Designing a nanobody against polyamine aminopropyltransferase

A glutamate projects from a helix of our target, polyamine aminopropyltransferase from Methylophilus, near a nonpolar patch of methionine, proline and isoleucine. What should a nanobody offer such a surface? The structures and binding outcomes that follow, however plausible, are computed rather than measured.

Target sequence: MFKFNRKIHKAVSDFEMVEVTETDGVRSMHLGSPTIQSSMKVKDPYALVLAYSWGVLSSLLFKPDSRQLTLVGLGGGSIAKYVWKYCPQIQQTVIELNPQVIQVARSHFFVPDDDERLQIIEGDGIAHIQQHPGGSDWLMMDAFGSNGLPPDFCTQSFFDDCAEALTPDGLFTINLWGSDKKFDIYMQRMEQTFEQRVLMMPTGKPGNIIVFGFKPELAMPDLAALRKRAQDAMQSHDINFIDLIDRLQGANPNNGKEFTLGG

Starting nanobody: QVQLVESGGGLVQPGGSLRLSCAASGFTLYDSFMTWVRQAPGKGPEWIAVIWLEAGYNRTDSTKGRFTISRDNAKNTLYLQMTSLKPEDTALYYCAKQDLGPGYRLYRGPGTQVTVSS

Co-folded model of the target and the binder:
């Protein structure tokens, strides 16, 4: 087992320092704090280690026909790598503001070079979303810094921009902290944007909640259909999707057969 | 081990108020994903509200604005504050703890009956 010394980089700019640690075969990325932003098993680099990432991949149950993912925030690349490896039908555009995150993800976290299915762009995720109406059928917001998700990613106007950046049958996915005191305000804003068609999925430690917003033409499956999709997806993915659907059912209005969002 | 005991139910007139309590033992309430659920006669269970960490949220249209989930971490007690009660709110109300670790497990209490009738 290899243990890396801390890689210290301090730019004159606003970018956070990227550090890499390794303990017991798990390599982790840190952005300006000891908080783990991304983790990877060195012997299985494509395995999803952090529980929130399993929640993110539940998007495949809601939008199984996805072809175009916009991912805002790269981190160590766990989501991007997984989709590249196991969802080859999906083309990805990944927007990352911090060029040191991109460099470290490629050098230390097995993120592949750009190809026909993966494009990593150094840039402002908010600006990118505003410039690409109707640009994707799956939008994933994972833009955490050392102090959590920047508030600019959680304004009413930005959620509205995210909805406009999706196709009419698109899926919005965002990673939030359940410990964020504004979580309920952010939920209310997303409910306004997506006309109450919002589901939340608690994912466990350290307290991430994955929130899904459904564009009007995206059908929301009933619970039996969702469990069938979960069982089928588990044949191709080493993720306990059934467990995640149980969490989803416990977290959202339902009558035991279907979600009862918005009446 | 894990125990949940609801109280505060009873008979109340339409327009009235009640506060339901769920006394929890065997675990720390703040760190646990907690819900209120109700089940009316002849109907399936109806999810009402959830609280976990700082997220405390009622998303059910029929009770939104009337029912509020909260907790007292020092007393390890979960609450459902109910106002403007209607006959259709008549149900067995129970709290539930969802285990978010591997091997999903749901714990619930026996519930407390709320009857809204003149």

Numbering runs sequentially along each chain, without an antibody scheme. Substitutions are always in the binder, and residues numbered above 118 always belong to the target. Each trial is made from, and compared with, the running best.

1. In CDR2, Tyr57 lies along the target helix and hydrogen-bonds to Glu191, while Arg59 forms a salt bridge with Glu191 and hydrogen-bonds to Val198 and Asn252. What does p.Tyr57Ile/p.Arg59Tyr do? Result: It is far inferior by the score. Ile57 finds no lasting partner, and Tyr59 makes only a backbone hydrogen bond with Gly262. Losing the hold on Glu191 probably matters, though neither substitution can be blamed alone.

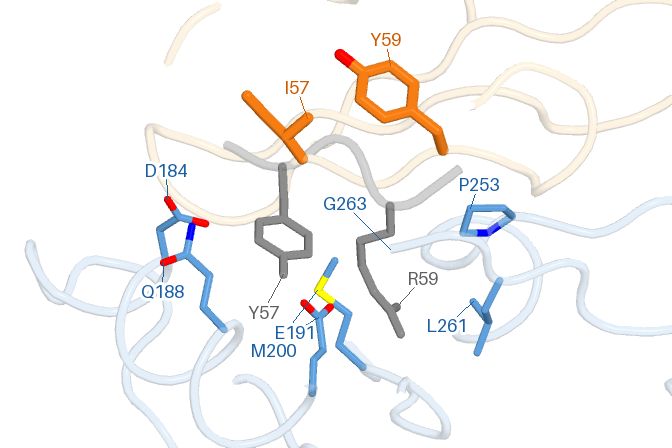
The p.Tyr57Ile/p.Arg59Tyr site, with old side chains gray, new ones orange, and target residues including Asp184, Glu191 and Pro253 blue. Throughout, dashed lines are the polar contacts of just the one model drawn; a bond that most other predictions lack is treated as absent in the text.

2. Phe33 in CDR1 rests against target Pro202 and Ala251. How does p.Phe33Gly fare? Result: By the score, it is far inferior. The binder can no longer be placed reliably. Glycine removes the nonpolar side chain and adds flexibility, either of which could unsettle the interface.

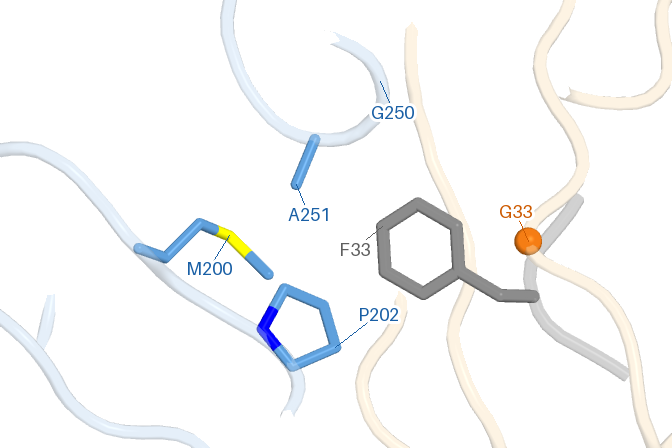
Here p.Phe33Gly appears beside target Met200, Pro202 and Ala251.

3. Binder Arg59 links Glu191, Val198 and Asn252 and touches Pro253. What follows from p.Arg59Phe alone? Result: The variant is inferior by the score. Phe59 lies against Met200 and Pro253, and binder Trp52 moves from Pro202 toward Phe183. The ring's nonpolar contacts apparently do not repay the lost salt bridge and hydrogen bonds.

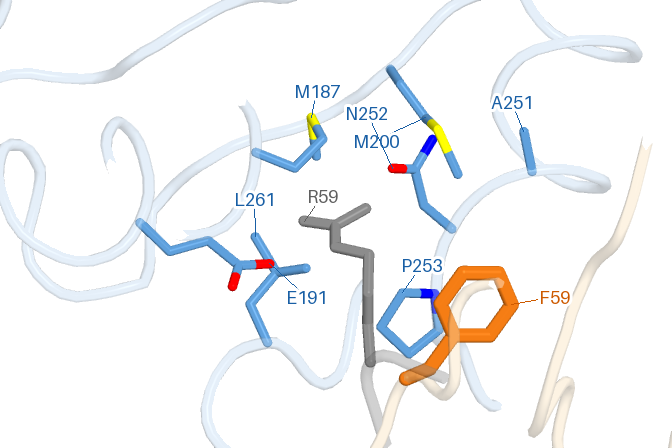
Target Glu191, Met200 and Pro253 surround p.Arg59Phe.

4. Leu53 in CDR2 touches Gly178 and Gly207; Tyr104 in CDR3 leans on Asp246 and hydrogen-bonds through its backbone to Asp243. What about p.Leu53Tyr/p.Tyr104Phe? Result: It is about level by the score and is not kept. The old contacts survive, with Tyr53 adding Ser179 and Phe104 adding Arg247. The hydroxyl of Tyr104 seems dispensable, as fits a bond made by the backbone.

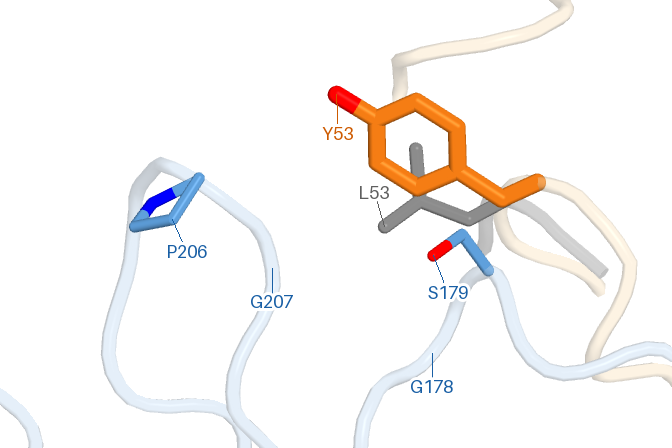
A view of p.Leu53Tyr with target Gly178, Ser179 and Gly207.

5. Gly101 in CDR3 only grazes Asp243 and Arg247. What happens when p.Gly101Tyr adds a ring? Result: The designs are comparable by the score, so the running best stands. Tyr101 reaches target Lys205, but contact with a flexible lysine may be worth little.

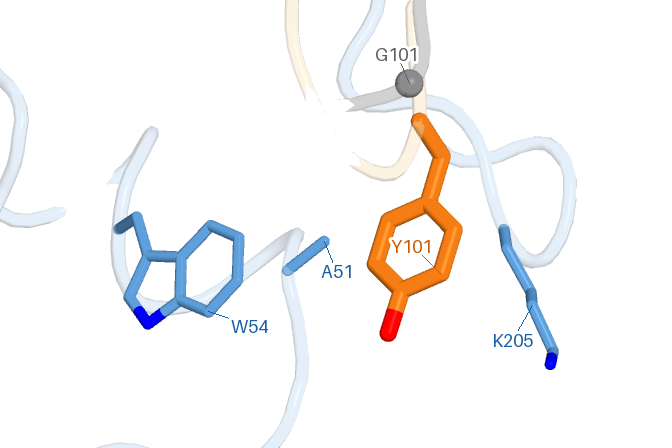
Target Ala51, Trp54 and Lys205 are drawn around p.Gly101Tyr.

6. The backbone of Gly56 in CDR2 hydrogen-bonds to Asp184, while Leu100 in CDR3 nestles among Pro202, Gly204 and Arg247. Where does p.Gly56Pro/p.Leu100Ile land? Result: Far inferior by the score, it yields no dependable binding arrangement. Proline restricts the backbone and lacks an amide hydrogen, and isoleucine branches closer to the main chain than leucine. Either could be responsible.

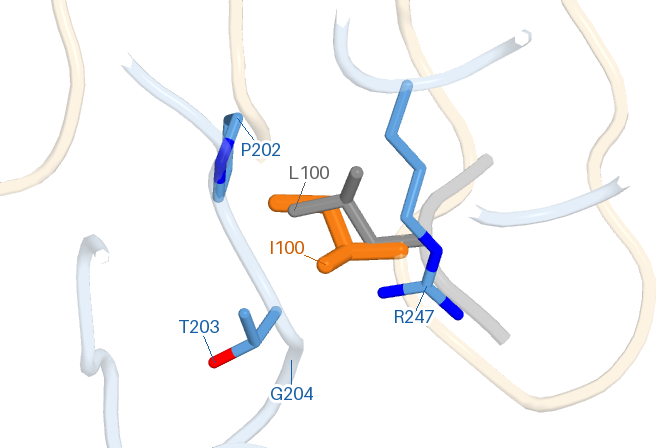
The p.Leu100Ile substitution sits near target Pro202, Gly204 and Arg247.

7. Binder Leu100 also hydrogen-bonds through its backbone to the positively charged Arg247. What does a negative charge, p.Leu100Glu, bring? Result: This design is far inferior by the score. Glu100 forms no salt bridge and merely brushes Gly204 and Lys205. The spot seems to call for nonpolar packing despite the nearby charge.

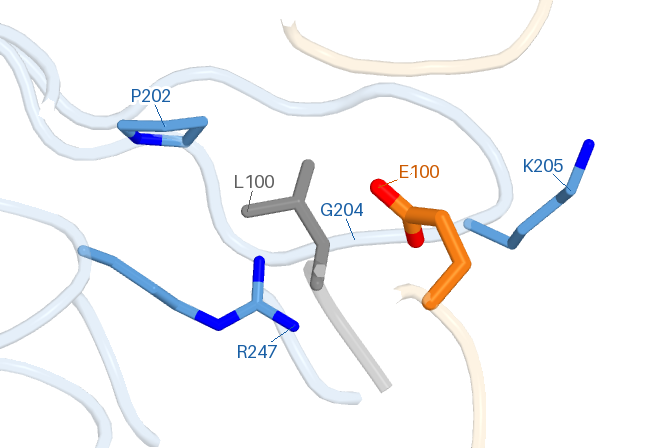
A close-up of p.Leu100Glu with target Pro202, Lys205 and Arg247.

8. Ala55 in CDR2 touches Phe183 and shares a backbone hydrogen bond with Gly178, while binder Arg59 pairs with Glu191. How does p.Ala55His/p.Arg59Leu compare? Result: It is superior by the score and becomes the running best. The binder shifts, and His55 hydrogen-bonds to Asp184 and the backbone of Asp180. Leu59 lies along Ala251, Asn252 and Pro253, bonding backbone to backbone with Asn254. Together these contacts may outweigh the lost salt bridge, but the credit cannot be divided.

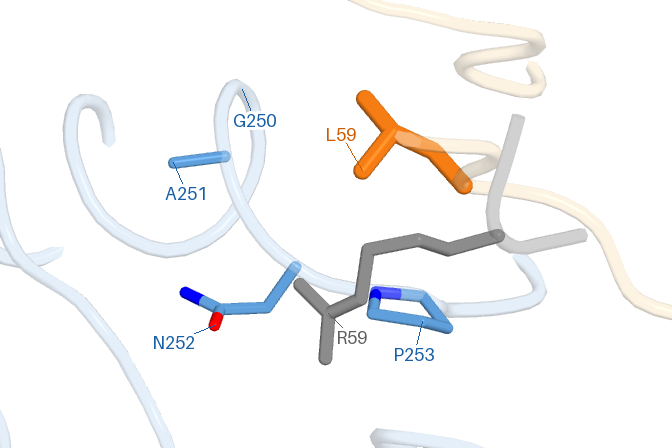
Target Ala251, Asn252 and Pro253 border p.Arg59Leu, with the old binder laid onto the new pose.

9. Binder His55 and Tyr57 now both hydrogen-bond to Asp184, and Tyr57 touches Phe183 and Met200. What comes of p.His55Ile/p.Tyr57Lys? Result: By the score, the pair is far inferior. Ile55 touches Phe183, and Lys57 meets Met200 without forming a salt bridge. Losing the bonds to Asp184 is a plausible cause.

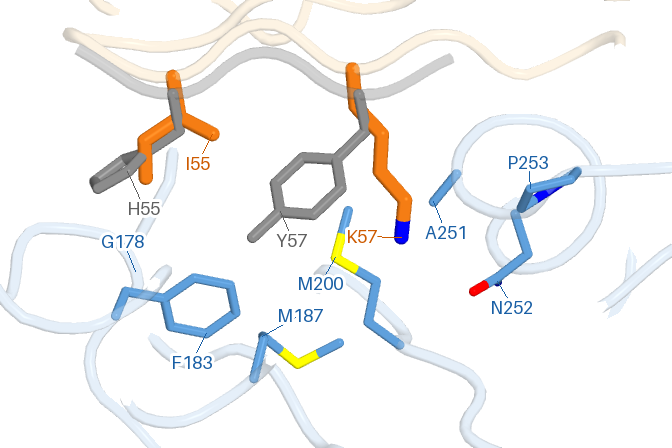
The p.His55Ile/p.Tyr57Lys pair appears with target Phe183, Met187 and Met200.

10. Asn58 in CDR2 makes only glancing contact with Pro253. Does lengthening it with p.Asn58Gln matter? Result: The longer amide is inferior by the score. Gln58 has no persistent target contact, and the contacts offer little explanation.

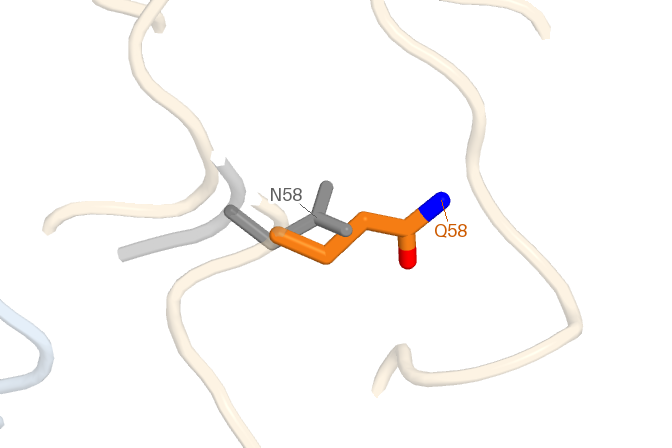
The p.Asn58Gln site has no target residue near enough to draw.

11. With binder Asn58 skimming Pro253, and Tyr104 against Asp246 and Arg247 and bonded to Asp243, what does p.Asn58Met/p.Tyr104Glu do? Result: It proves far inferior by the score, and its placement is uncertain. Glutamate gives up the ring and may be repelled by the aspartates, although position 58 is also sensitive on its own.

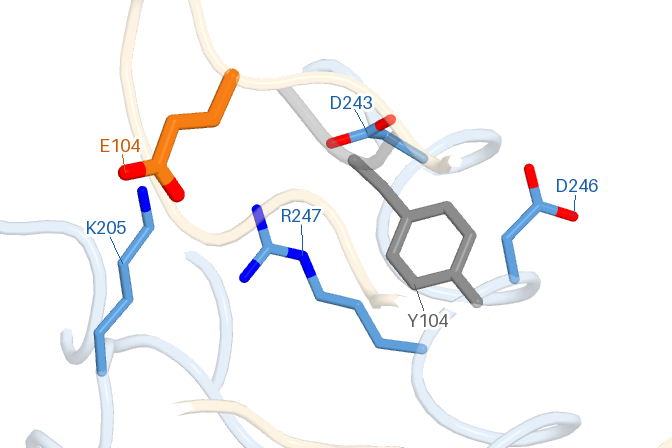
Target Asp243, Asp246 and Arg247 flank p.Tyr104Glu, with the variant laid onto the earlier pose.

12. Binder Phe33 now covers Pro202 and Ile209, and Gly103 in CDR3 scarcely reaches Asp243 and Arg247. What of p.Phe33Met/p.Gly103Ala? Result: It is roughly equal by the score and is not carried forward. Met33 retains Pro202, while Ala103 stays marginal. Given trial 2, position 33 may need nonpolar bulk more than aromaticity.

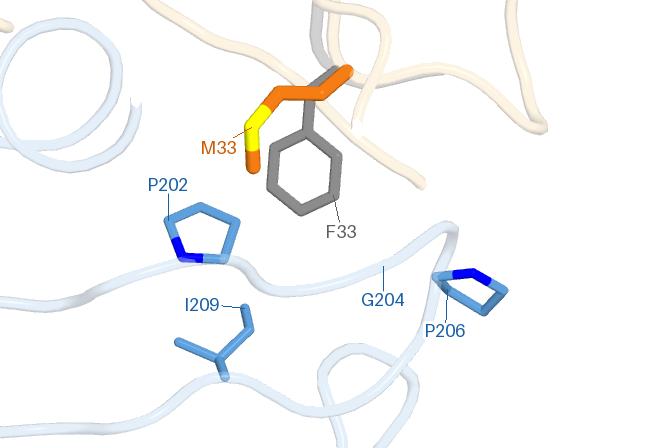
Here p.Phe33Met is shown with target Pro202 and Ile209.

13. Val50 in CDR2 lightly brushes Gly250. How does the similarly shaped side chain of p.Val50Thr fare? Result: Threonine is far inferior by the score. It holds no stable target contact, which hardly explains so large an effect. Perhaps its hydroxyl disturbs nonpolar packing within the binder.

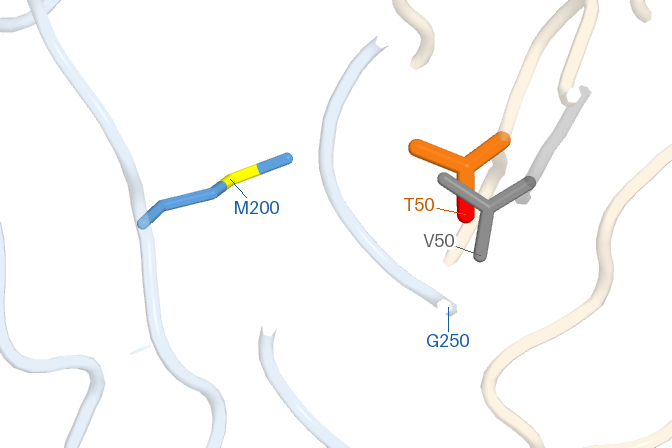
Target Met200 and Gly250 lie near p.Val50Thr.

14. Binder Leu59 follows the target from Ala251 to Asn254, and Gln98 in CDR3 hydrogen-bonds to the backbone of Gly250. What happens with p.Leu59Arg/p.Gln98Met? Result: Superior by the score, this becomes the running best. Arg59 regains its salt bridge with Glu191, Met98 rests on Arg247 and Gly250, and framework Trp47 now hydrogen-bonds to Gly250. Both charge pairing and new packing may contribute.

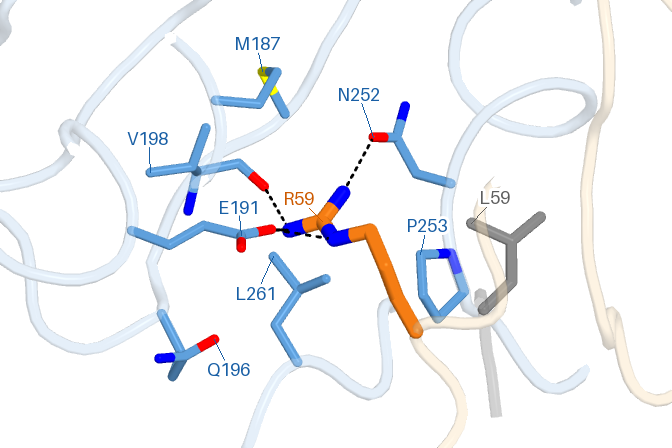
A view of p.Leu59Arg with target Glu191, Val198 and Pro253, the old binder laid onto the new pose.

15. Binder His55 hydrogen-bonds to Asp180 and Asp184, and Arg59 pairs with Glu191. Where does p.His55Val/p.Arg59Trp lead? Result: The outcome is inferior by the score. The binder shifts, setting Val55 against Gly178, Phe183 and Ile209, and Trp59 against Met200 and Ala251 through Pro253. Added nonpolar contact seems not to replace the polar bonds.

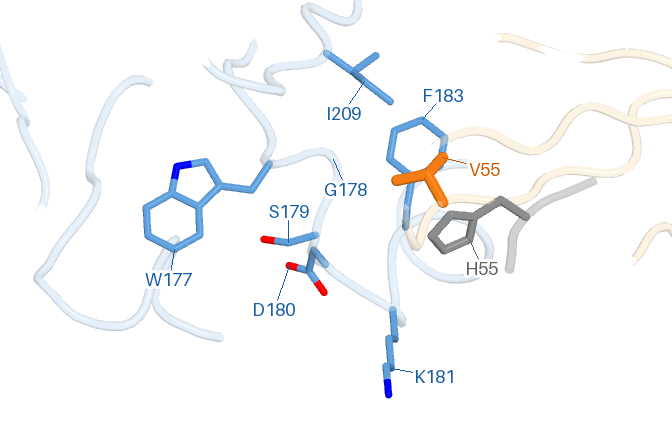
The p.His55Val substitution is drawn among target Gly178, Asp180, Phe183 and Ile209.

16. Trp52 in CDR2 hydrogen-bonds to the backbone of Gly178 and contacts Phe183, Met200 and Ile209. What is the effect of p.Trp52Leu? Result: Leucine is superior by the score and joins the running best. Leu52 touches only Met200, while framework Glu46 gains Asn255 and Trp47 moves its packing to Gln249 and Gly250. The smaller side chain may let the rest of the binder settle more favorably.

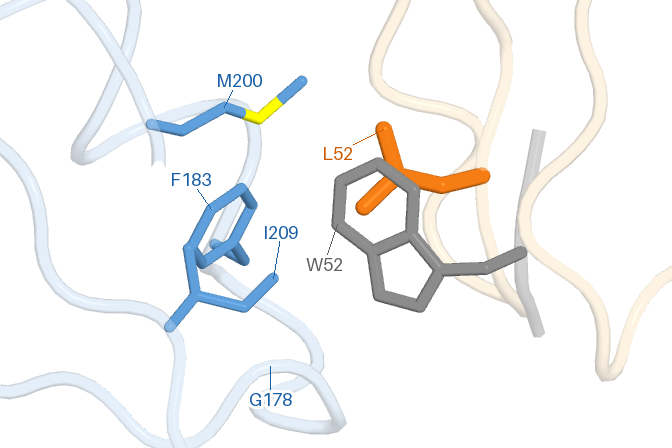
Target Gly178, Phe183, Met200 and Ile209 frame p.Trp52Leu.

17. Binder Met98 lies against Gly250 and Ala251. How does p.Met98Leu compare? Result: It is far inferior by the score. Leu98 keeps only Gly250, and binder Trp47, Leu52 and Leu53 lose their packing against Gly250, Met200 and Gly178, respectively. A branched side chain may fit poorly where unbranched glutamine and methionine are accommodated.

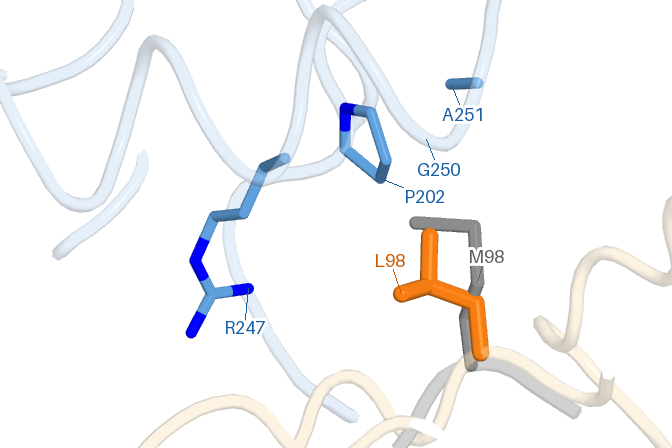
A close-up of p.Met98Leu with target Arg247, Gly250 and Ala251.

The overall best is the design from trial 16, carrying p.Trp52Leu/p.Ala55His/p.Gln98Met, with Arg59 restored. It is far superior to the start by the score, and its interface is predicted with confidence.

Final nanobody: QVQLVESGGGLVQPGGSLRLSCAASGFTLYDSFMTWVRQAPGKGPEWIAVILLEHGYNRTDSTKGRFTISRDNAKNTLYLQMTSLKPEDTALYYCAKMDLGPGYRLYRGPGTQVTVSS

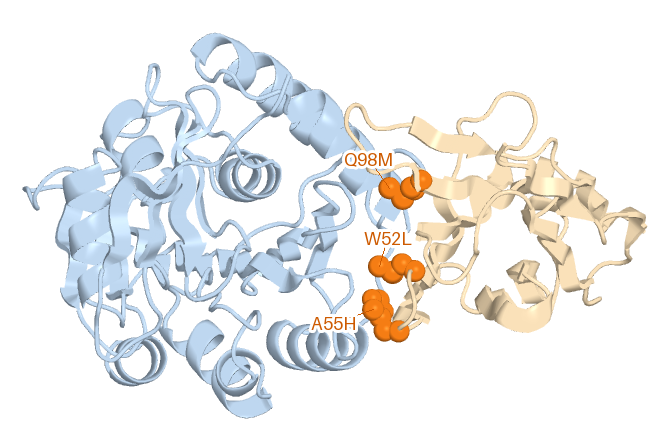
The whole final complex, with the target pale blue, the binder pale orange and side chains that differ from the start as orange spheres.

So what does this target want? In CDR2, the predictions favor Tyr57 and Arg59 as hydrogen-bonding and charged partners for target Glu191, and leucine over tryptophan at position 52, against Met200. They also favor designs with His55, which ends up touching Phe183 and bonding to Gly178, though its contribution is never isolated. Around target Pro202, they favor nonpolar bulk from binder Phe33 and Leu100. Along the helix from Asp243 to Ala251, they favor unbranched Met98 and accept either tyrosine or phenylalanine at 104. Framework Trp47 and binder residues 61 to 63 extend the modelled interface toward Asn254 and Thr260.

For predicted binding, avoid glycine at binder position 33, threonine at 50, glutamine at 58, aromatic rings at 59, leucine at 98 and glutamate at 100. Treat conservative substitutions with care too, even where a residue hardly reaches the target.